The binder covers a mostly helical surface on a carboxymuconolactone decarboxylase-like domain-containing protein from Thalassospira. A patch of aromatic and aliphatic side chains lies there, bordered by acidic residues in one area and by histidine, arginine and lysine in another. The starting design, a 63-residue minibinder, lays two helices across it.

Target: MSRFDVPKSSPKIFEAMLGLATSLEDSPQIPRVLRDLVECRVSQINGCSHCLRMHAKSHADHGGDAIKVTMLAVWRAAKGYDEAERAALDWAECLTEAVDQDRISQSYRKLVDHFEEDAISELTCIISTMNAWNRLGIAQHELA

Starting binder: MMTKEEVEERVEKIVRKLVKDLNYWAYEVEEDDLTEDERERWDELEEILRRIAEKLLAKRLPN

The predicted pose of the binder on its target:
Amino acid sequence: MSRFDVPKSSPKIFEAMLGLATSLEDSPQIPRVLRDLVECRVSQINGCSHCLRMHAKSHADHGGDAIKVTMLAVWRAAKGYDEAERAALDWAECLTEAVDQDRISQSYRKLVDHFEEDAISELTCIISTMNAWNRLGIAQHELA
Amino acid sequence: MMTKEEVEERVEKIVRKLVKDLNYWAYEVEEDDLTEDERERWDELEEILRRIAEKLLAKRLPN
């Protein structure tokens, strides 16, 4: 059951979003498995079941270890995430939750140890776009 | 630069990935589980996605 239908009601805006999604698919900077993991975490925080299922499936399809999706809710305490993954997940949480410049700066300092500037830019776009899709999805869809 | 065949392959890969993502986003199901009405709508969106991807990747073809 849907409250409204974004593709039908806002076709030009939706087409622009498809363009953004297409551009991100054509970007080579963030490995697919890492991107899927980050997108799963953002979707968990925002409570978007459709998006979480989507990226968990993509993660598995690209050879990701299923336990990493299962343990995402406790990734800070769990073993099995390397330091680059931890930096990316911290960035995703920082940008998805409340904006706090000191916290963003702390997270950014960890990112630069593992990612070059263009990869950080792409990761930030991935996170921001995932938040947008999450919000459209949870607003549009009425029932879980 | 990419060959025409390489561009076409990449366009299809991107379109197929995004169609899957949109099916999950909209309906939380695989393409094969769509209702007839849902499938018709998604065929239209797939064509739009293909055009966008073709336009984007055309820049990678040799002159």

All structures and binding effects described here are computed, not measured. Each step makes several swaps in the parent, the best design so far. Swaps always refer to the binder, and target residues are identified as such.

## Step 1: E28M, A53D

Binder loop residue E28 hydrogen-bonds to target H50 and pairs with target R53, while A53, in binder helix 2, grazes target T22. Evaluated for binding, these swaps receive a strongly unfavorable prediction.

No reliable complex emerges, and the parent stays. An aspartate crowded against the interface may be costly, but its effect cannot be separated from the methionine's.

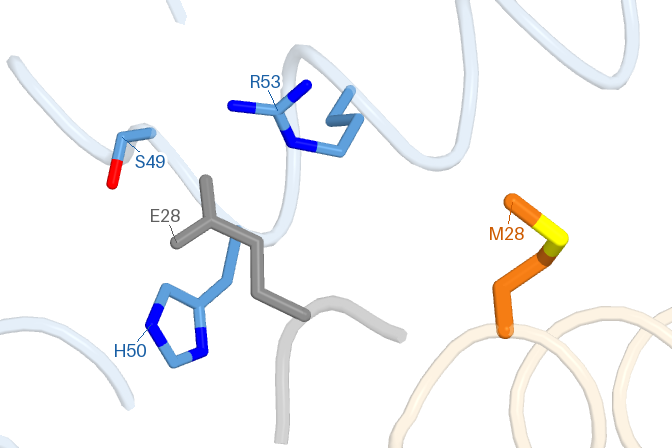
E28M near target H50 and R53, with the old side chain gray, the new one orange and the target's residues blue. Dashes in these pictures mark polar contacts in a single prediction; the text counts only contacts that most of the models share.

## Step 2: R10N, Y24L, L57H

In binder helix 1, R10 forms a salt bridge with target D26, and Y24 rests on target R53 and M54. In helix 2, L57 also meets target D26. When you put these swaps into the binder, predicted affinity falls sharply.

The variant cannot be placed with confidence and is dropped. Disturbing two parts of the interface together may be responsible.

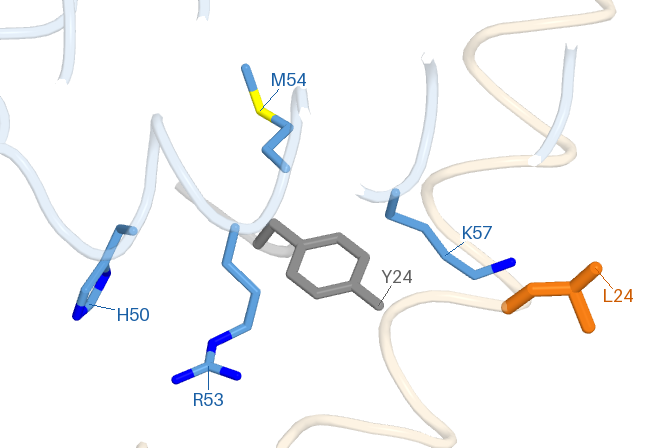
Y24L beside target H50, R53, M54 and K57.

## Step 3: K17T, E38Q, I52V

Binder K17 lies near the similarly charged target R32, and binder E38 has no lasting contact. I52, in helix 2, covers target L18, G19 and T22. This set is a heavy loser for predicted binding.

T17 now touches target E25, and V52 shifts to target E15 and L18. The shorter valine leaves target G19 and T22, which may outweigh any relief from repulsion.

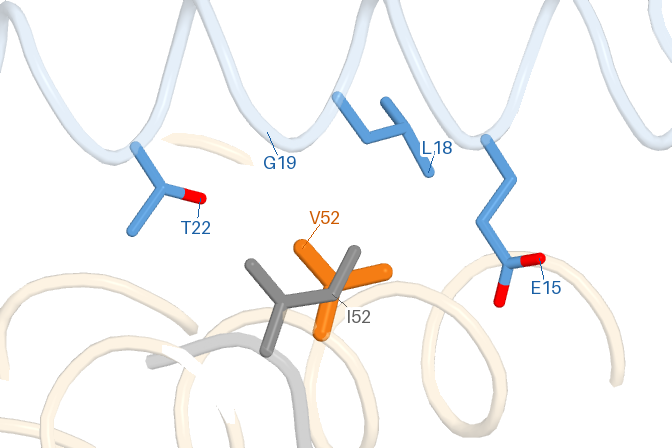
I52V with target E15, L18, G19 and T22.

## Step 4: I14M, Y24W

In helix 1, I14 lies against target E25 and D26, and Y24 against target R53 and M54. Once both swaps are in the sequence, affinity is expected to be lower.

M14 additionally reaches target T22, and W24 keeps the tyrosine's partners. New salt bridges and a like-charge pairing appear elsewhere, so the contacts offer no clear explanation.

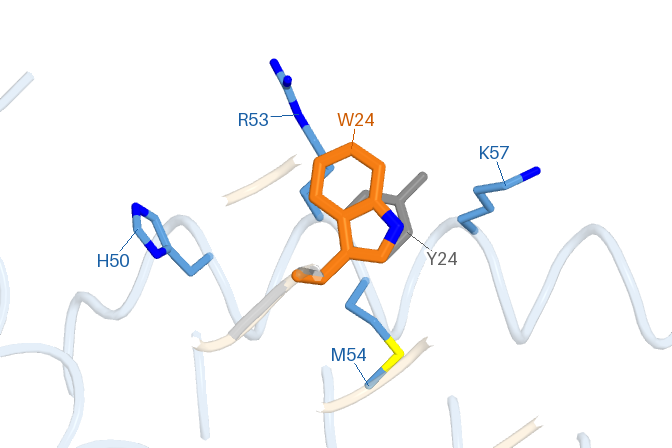
Y24W alongside target H50, R53, M54 and K57.

## Step 5: I14K, R41E, L45W

Binder I14 touches target E25 and D26. In helix 2, R41 pairs with target D5 and L45 leans on target F14. According to the model, these swaps probably lower affinity a great deal.

There is no dependable bound structure to inspect. Tryptophan may be too bulky at binder position 45, or lysine may pack poorly at 14.

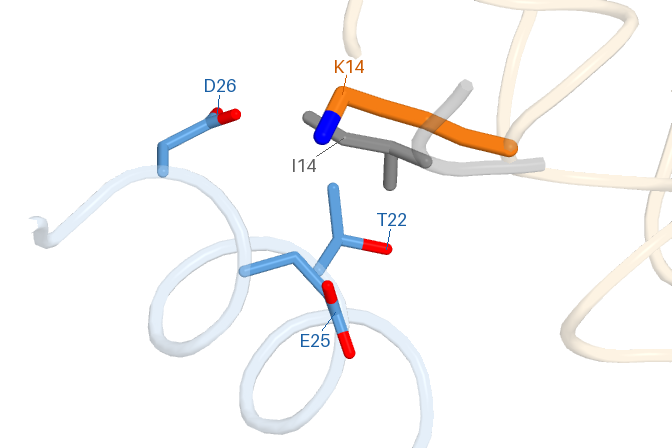
I14K near target T22, E25 and D26.

## Step 6: L22D, I48F, L49Y

Binder L22, in helix 1, sits on target L18 and W133. In helix 2, I48 meets target E15 and L49 meets target L18. The computed consequence for complex formation is a large loss.

The binder docks differently, with F48 on target P7 and K8, Y49 on target P7 and F14, and D22 near target D5. A likely contributor is the cost of burying a carboxylate in the hydrophobic patch.

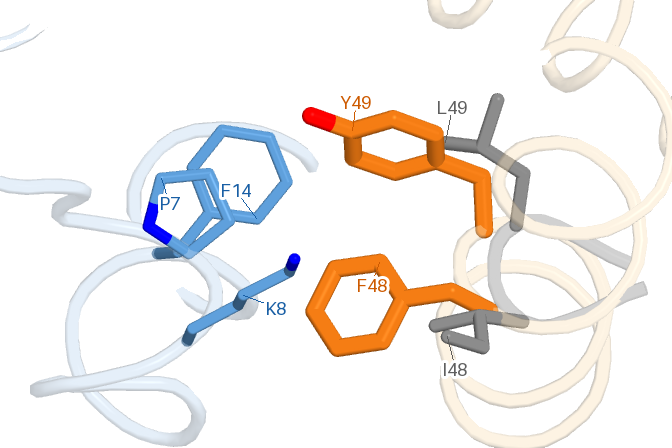
L49Y and I48F with target P7, K8 and F14.

## Step 7: E28W, L56H

Binder E28 engages target H50 and R53, and L56, in helix 2, lies over target T22 and D26. The computed verdict on binding is strongly unfavorable.

The model finds no convincing arrangement. The loop may lack room for tryptophan, or histidine may substitute poorly for the nonpolar leucine.

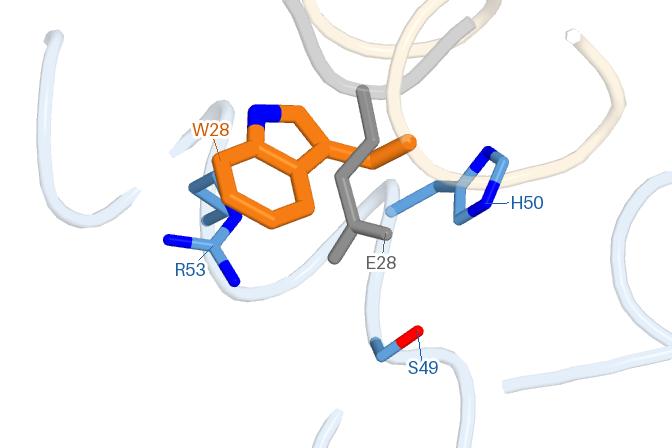
E28W beside target S49, H50 and R53.

## Step 8: W25L, R60N

Binder W25, in helix 1, nestles among target F14, W133, L136 and G137 and hydrogen-bonds to the backbone of target W133. Binder R60 pairs with target D26. With these swaps in place, predicted affinity drops steeply.

No trustworthy pose results. Leucine can neither fill the indole's space nor donate its hydrogen bond, and asparagine has no charge, so either swap could matter.

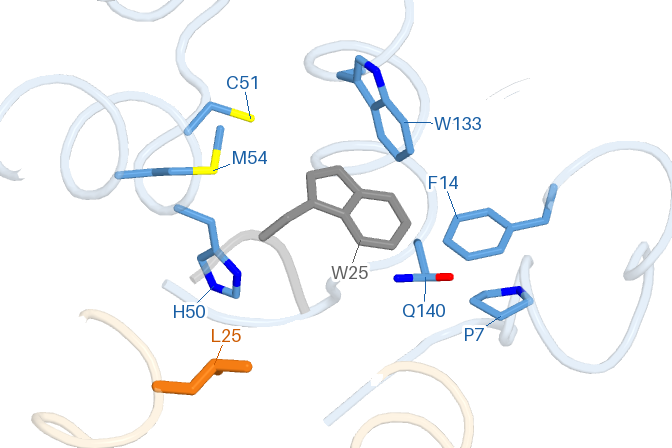
W25L among target F14, H50, M54 and W133.

## Step 9: R10K, L22M, A26Q

All three sites lie in helix 1. R10 bonds to the backbone of target E25 and pairs with target D26, L22 contacts target L18 and W133, and A26 only brushes target H50 and H141. This combination is a predicted winner for binding and becomes the parent.

K10 keeps the salt bridge, and M22 adds target F14. Q26 hydrogen-bonds to target D5 and Q140, rests on target P7 and makes a backbone hydrogen bond with target H141. Glutamine's reach into this polar rim plausibly helps, although no swap is tested alone.

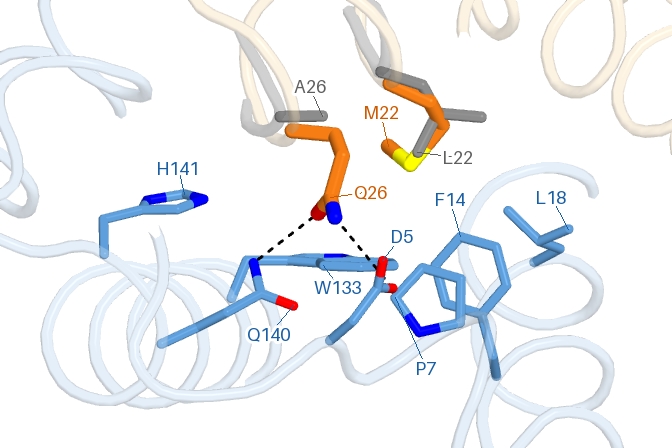
A26Q and L22M with target D5, P7, F14, W133 and Q140.

## Step 10: Y24E, L49I, L56A

In the new parent, Y24 spans target R53, M54 and K57, L49 touches target L18, and L56 covers target T22 and D26. After these swaps, affinity is expected to be lower.

I49 retains its partner, but E24 keeps only target M54, and A56 scarcely reaches target T22. Binder L45 also leaves target L18. Thinner packing is the likely cause.

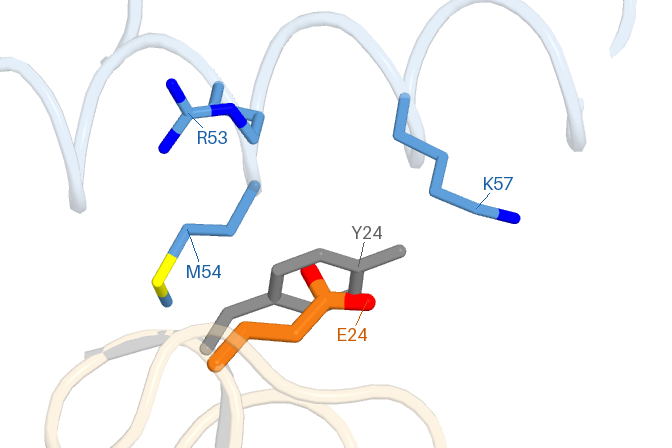
Y24E near target R53, M54 and K57.

## Step 11: Y24F, R41Q, L57F

Binder Y24 lies across target R53, M54 and K57, while binder R41 pairs with target D5 and binder L57 skims target D26. The model suggests that these swaps probably reduce affinity.

F57 gains packing against target D26, but F24 loses target K57 and Q41 loses the salt bridge. Binder L56 also slips off target D26. The responsible change is unclear.

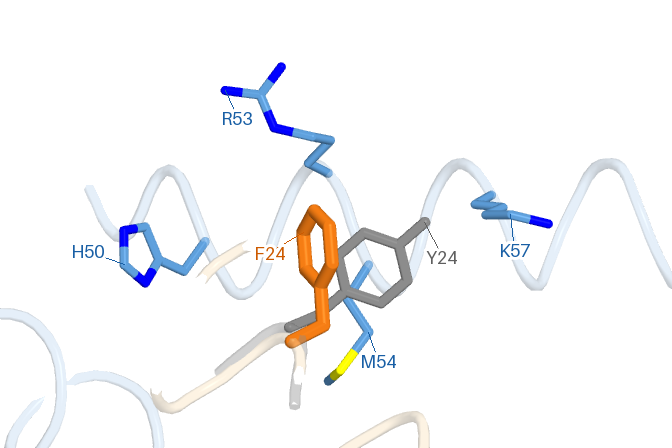
Y24F with target H50, R53, M54 and K57.

## Step 12: L18F, Y24F

The binder's own L18, in helix 1, fits against target A21, T22 and E25, and its Y24 against target R53, M54 and K57. For complex formation, the prediction is a large loss.

The binding mode becomes uncertain. Because the previous step keeps a pose with Y24F present, suspicion falls on F18, whose ring may not fit against the target helix.

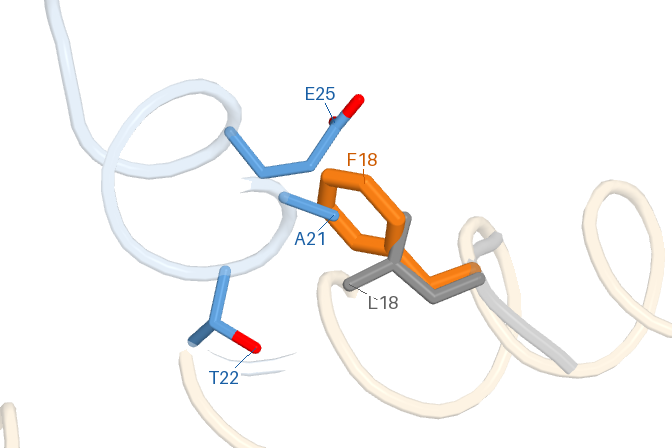
L18F facing target A21, T22 and E25.

## Step 13: E28G, R41E

Binder E28 hydrogen-bonds to target H50 and forms a salt bridge with target R53, while binder R41 forms another with target D5. Assessed for binding, the pair receives a favorable prediction, and this variant becomes the parent.

Both bridges disappear, and E41 sits near the like charge of target D5. However, binder W25 gains packing on target F14, and binder W42 on target P7 and F14. Glycine may let the loop adjust so that the tryptophans settle closer, though credit cannot be assigned. Losing these bridges is therefore unlikely to explain steps 1, 5 and 7 by itself.

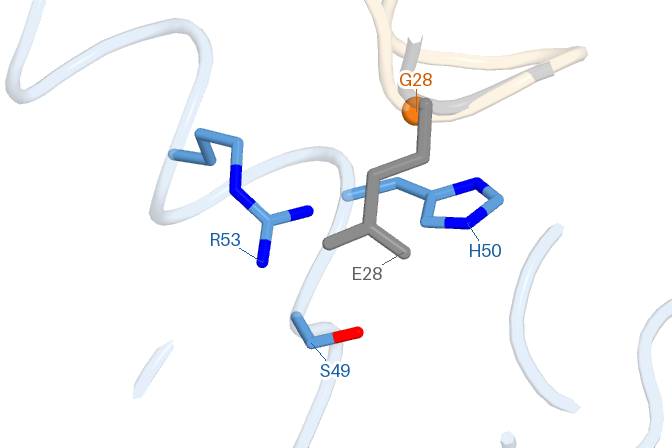
E28G near target S49, H50 and R53.

## Step 14: Y24M, L57I

Binder Y24 now rests on target R53 and M54, with a backbone hydrogen bond to target H50. Binder L57 hardly meets target D26. When you introduce both swaps, modelled affinity falls.

The new residues preserve those contacts, and binder E30 gains target K57, so the contacts leave the decline unexplained.

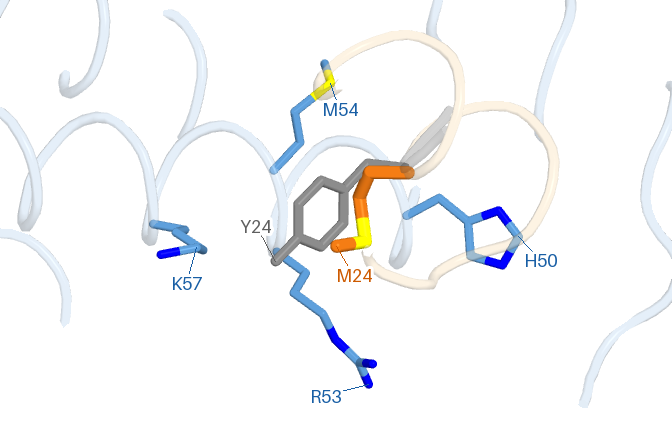
Y24M beside target H50, R53, M54 and K57.

## Step 15: I48L, A53V

In helix 2, I48 contacts target E15, and A53 just reaches target T22. This pair counts as a loser for predicted binding.

L48 adds target L18 and V53 presses on target T22. Yet binder L45 loses target L18, binder I52 loses target G19, and binder R51 loses its salt bridge to target E15. The new side chains may nudge the helix out of its fit.

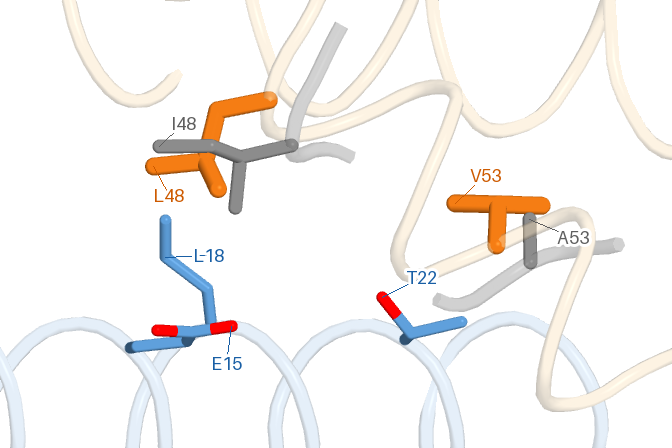
I48L and A53V with target E15, L18 and T22.

## Step 16: D21K, L49V, I52V

Binder D21, in helix 1, touches target M54 and lies near the acidic target E25. Binder L49 and I52 share target L18, with the isoleucine also covering target G19 and T22. Once these swaps are made, expected affinity is much lower.

K21 pairs with target E25 but approaches the positive target R35. Both valines touch target L18, yet V52 abandons target G19 and T22 as in step 3, and binder W25 and W42 lose some packing. Shortening the helix 2 side chains probably loosens the interface.

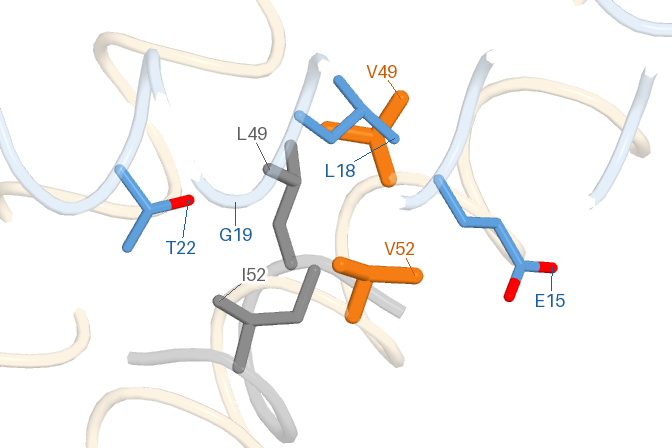
I52V and L49V against target E15, L18, G19 and T22.

## Step 17: K17T, Y24M

Binder K17 sits near target R32, and binder Y24 on target R53 and M54. Per the model, these swaps probably leave affinity about the same, and the parent is retained.

T17 removes the like-charge pairing and grazes target E25, while M24 keeps the tyrosine's contacts. Both may be tolerated, or their effects may cancel.

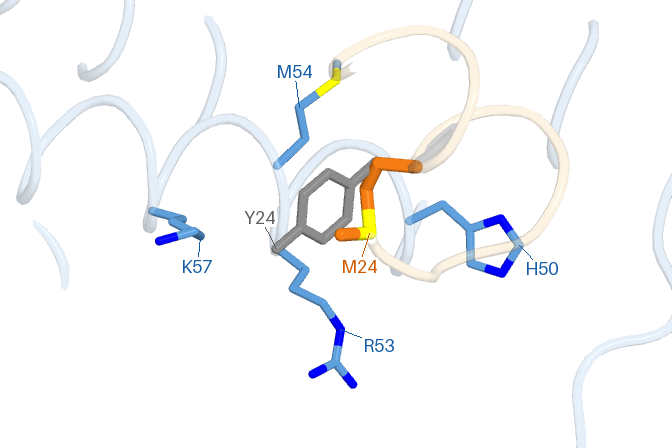
Y24M shown with target H50, R53, M54 and K57.

## Step 18: Y24M, E54R, L57I

Binder Y24 contacts target R53 and M54. In binder helix 2, E54 has no steady partner and L57 brushes target D26. The predicted result for complex formation is a loss.

M24 keeps the same partners, R54 makes no lasting contact, and I57 packs against target D26. Comparison with steps 14 and 17 hints that L57I is unhelpful, although the contacts do not show why.

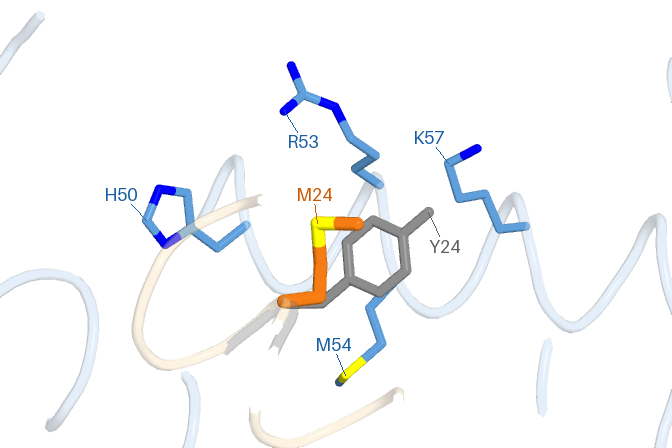
Y24M next to target H50, R53, M54 and K57.

## What the target wants

The best design comes from step 13 and carries R10K, L22M, A26Q, E28G and R41E. It is predicted to bind better than the start, with a confidently modelled interface.

Final binder: MMTKEEVEEKVEKIVRKLVKDMNYWQYGVEEDDLTEDEREEWDELEEILRRIAEKLLAKRLPN

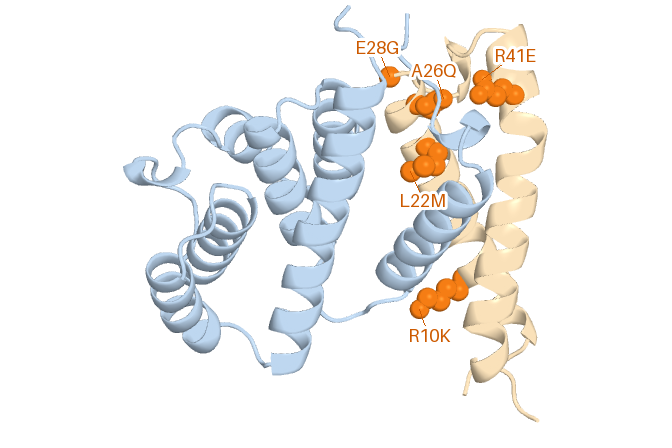
The final complex, with the target pale blue, the binder pale orange and side chains that differ from the start as orange spheres.

The predictions favor close hydrophobic packing around target F14, L18 and W133, supplied by binder W25, M22, W42, L45 and L49. Along the target helix bearing T22, they favor keeping binder L18, I52 and L56 at their present size. At the rim, the preferred binder has glutamine at 26 for hydrogen bonds, tyrosine at 24 against target R53 and M54, and positive side chains at 10 and 60 facing target D26. Glycine at binder position 28 appears in a favored design, whereas methionine and tryptophan appear only in poor ones.

Since every step combines swaps, these preferences remain inferences. The predictions argue against a negative charge at binder position 22, added bulk at 18, and smaller side chains at 25, 52 or 56. They also suggest that packing should not be traded for a salt bridge, since this interface can give up the bridges to target D5 and R53 and still improve in the model.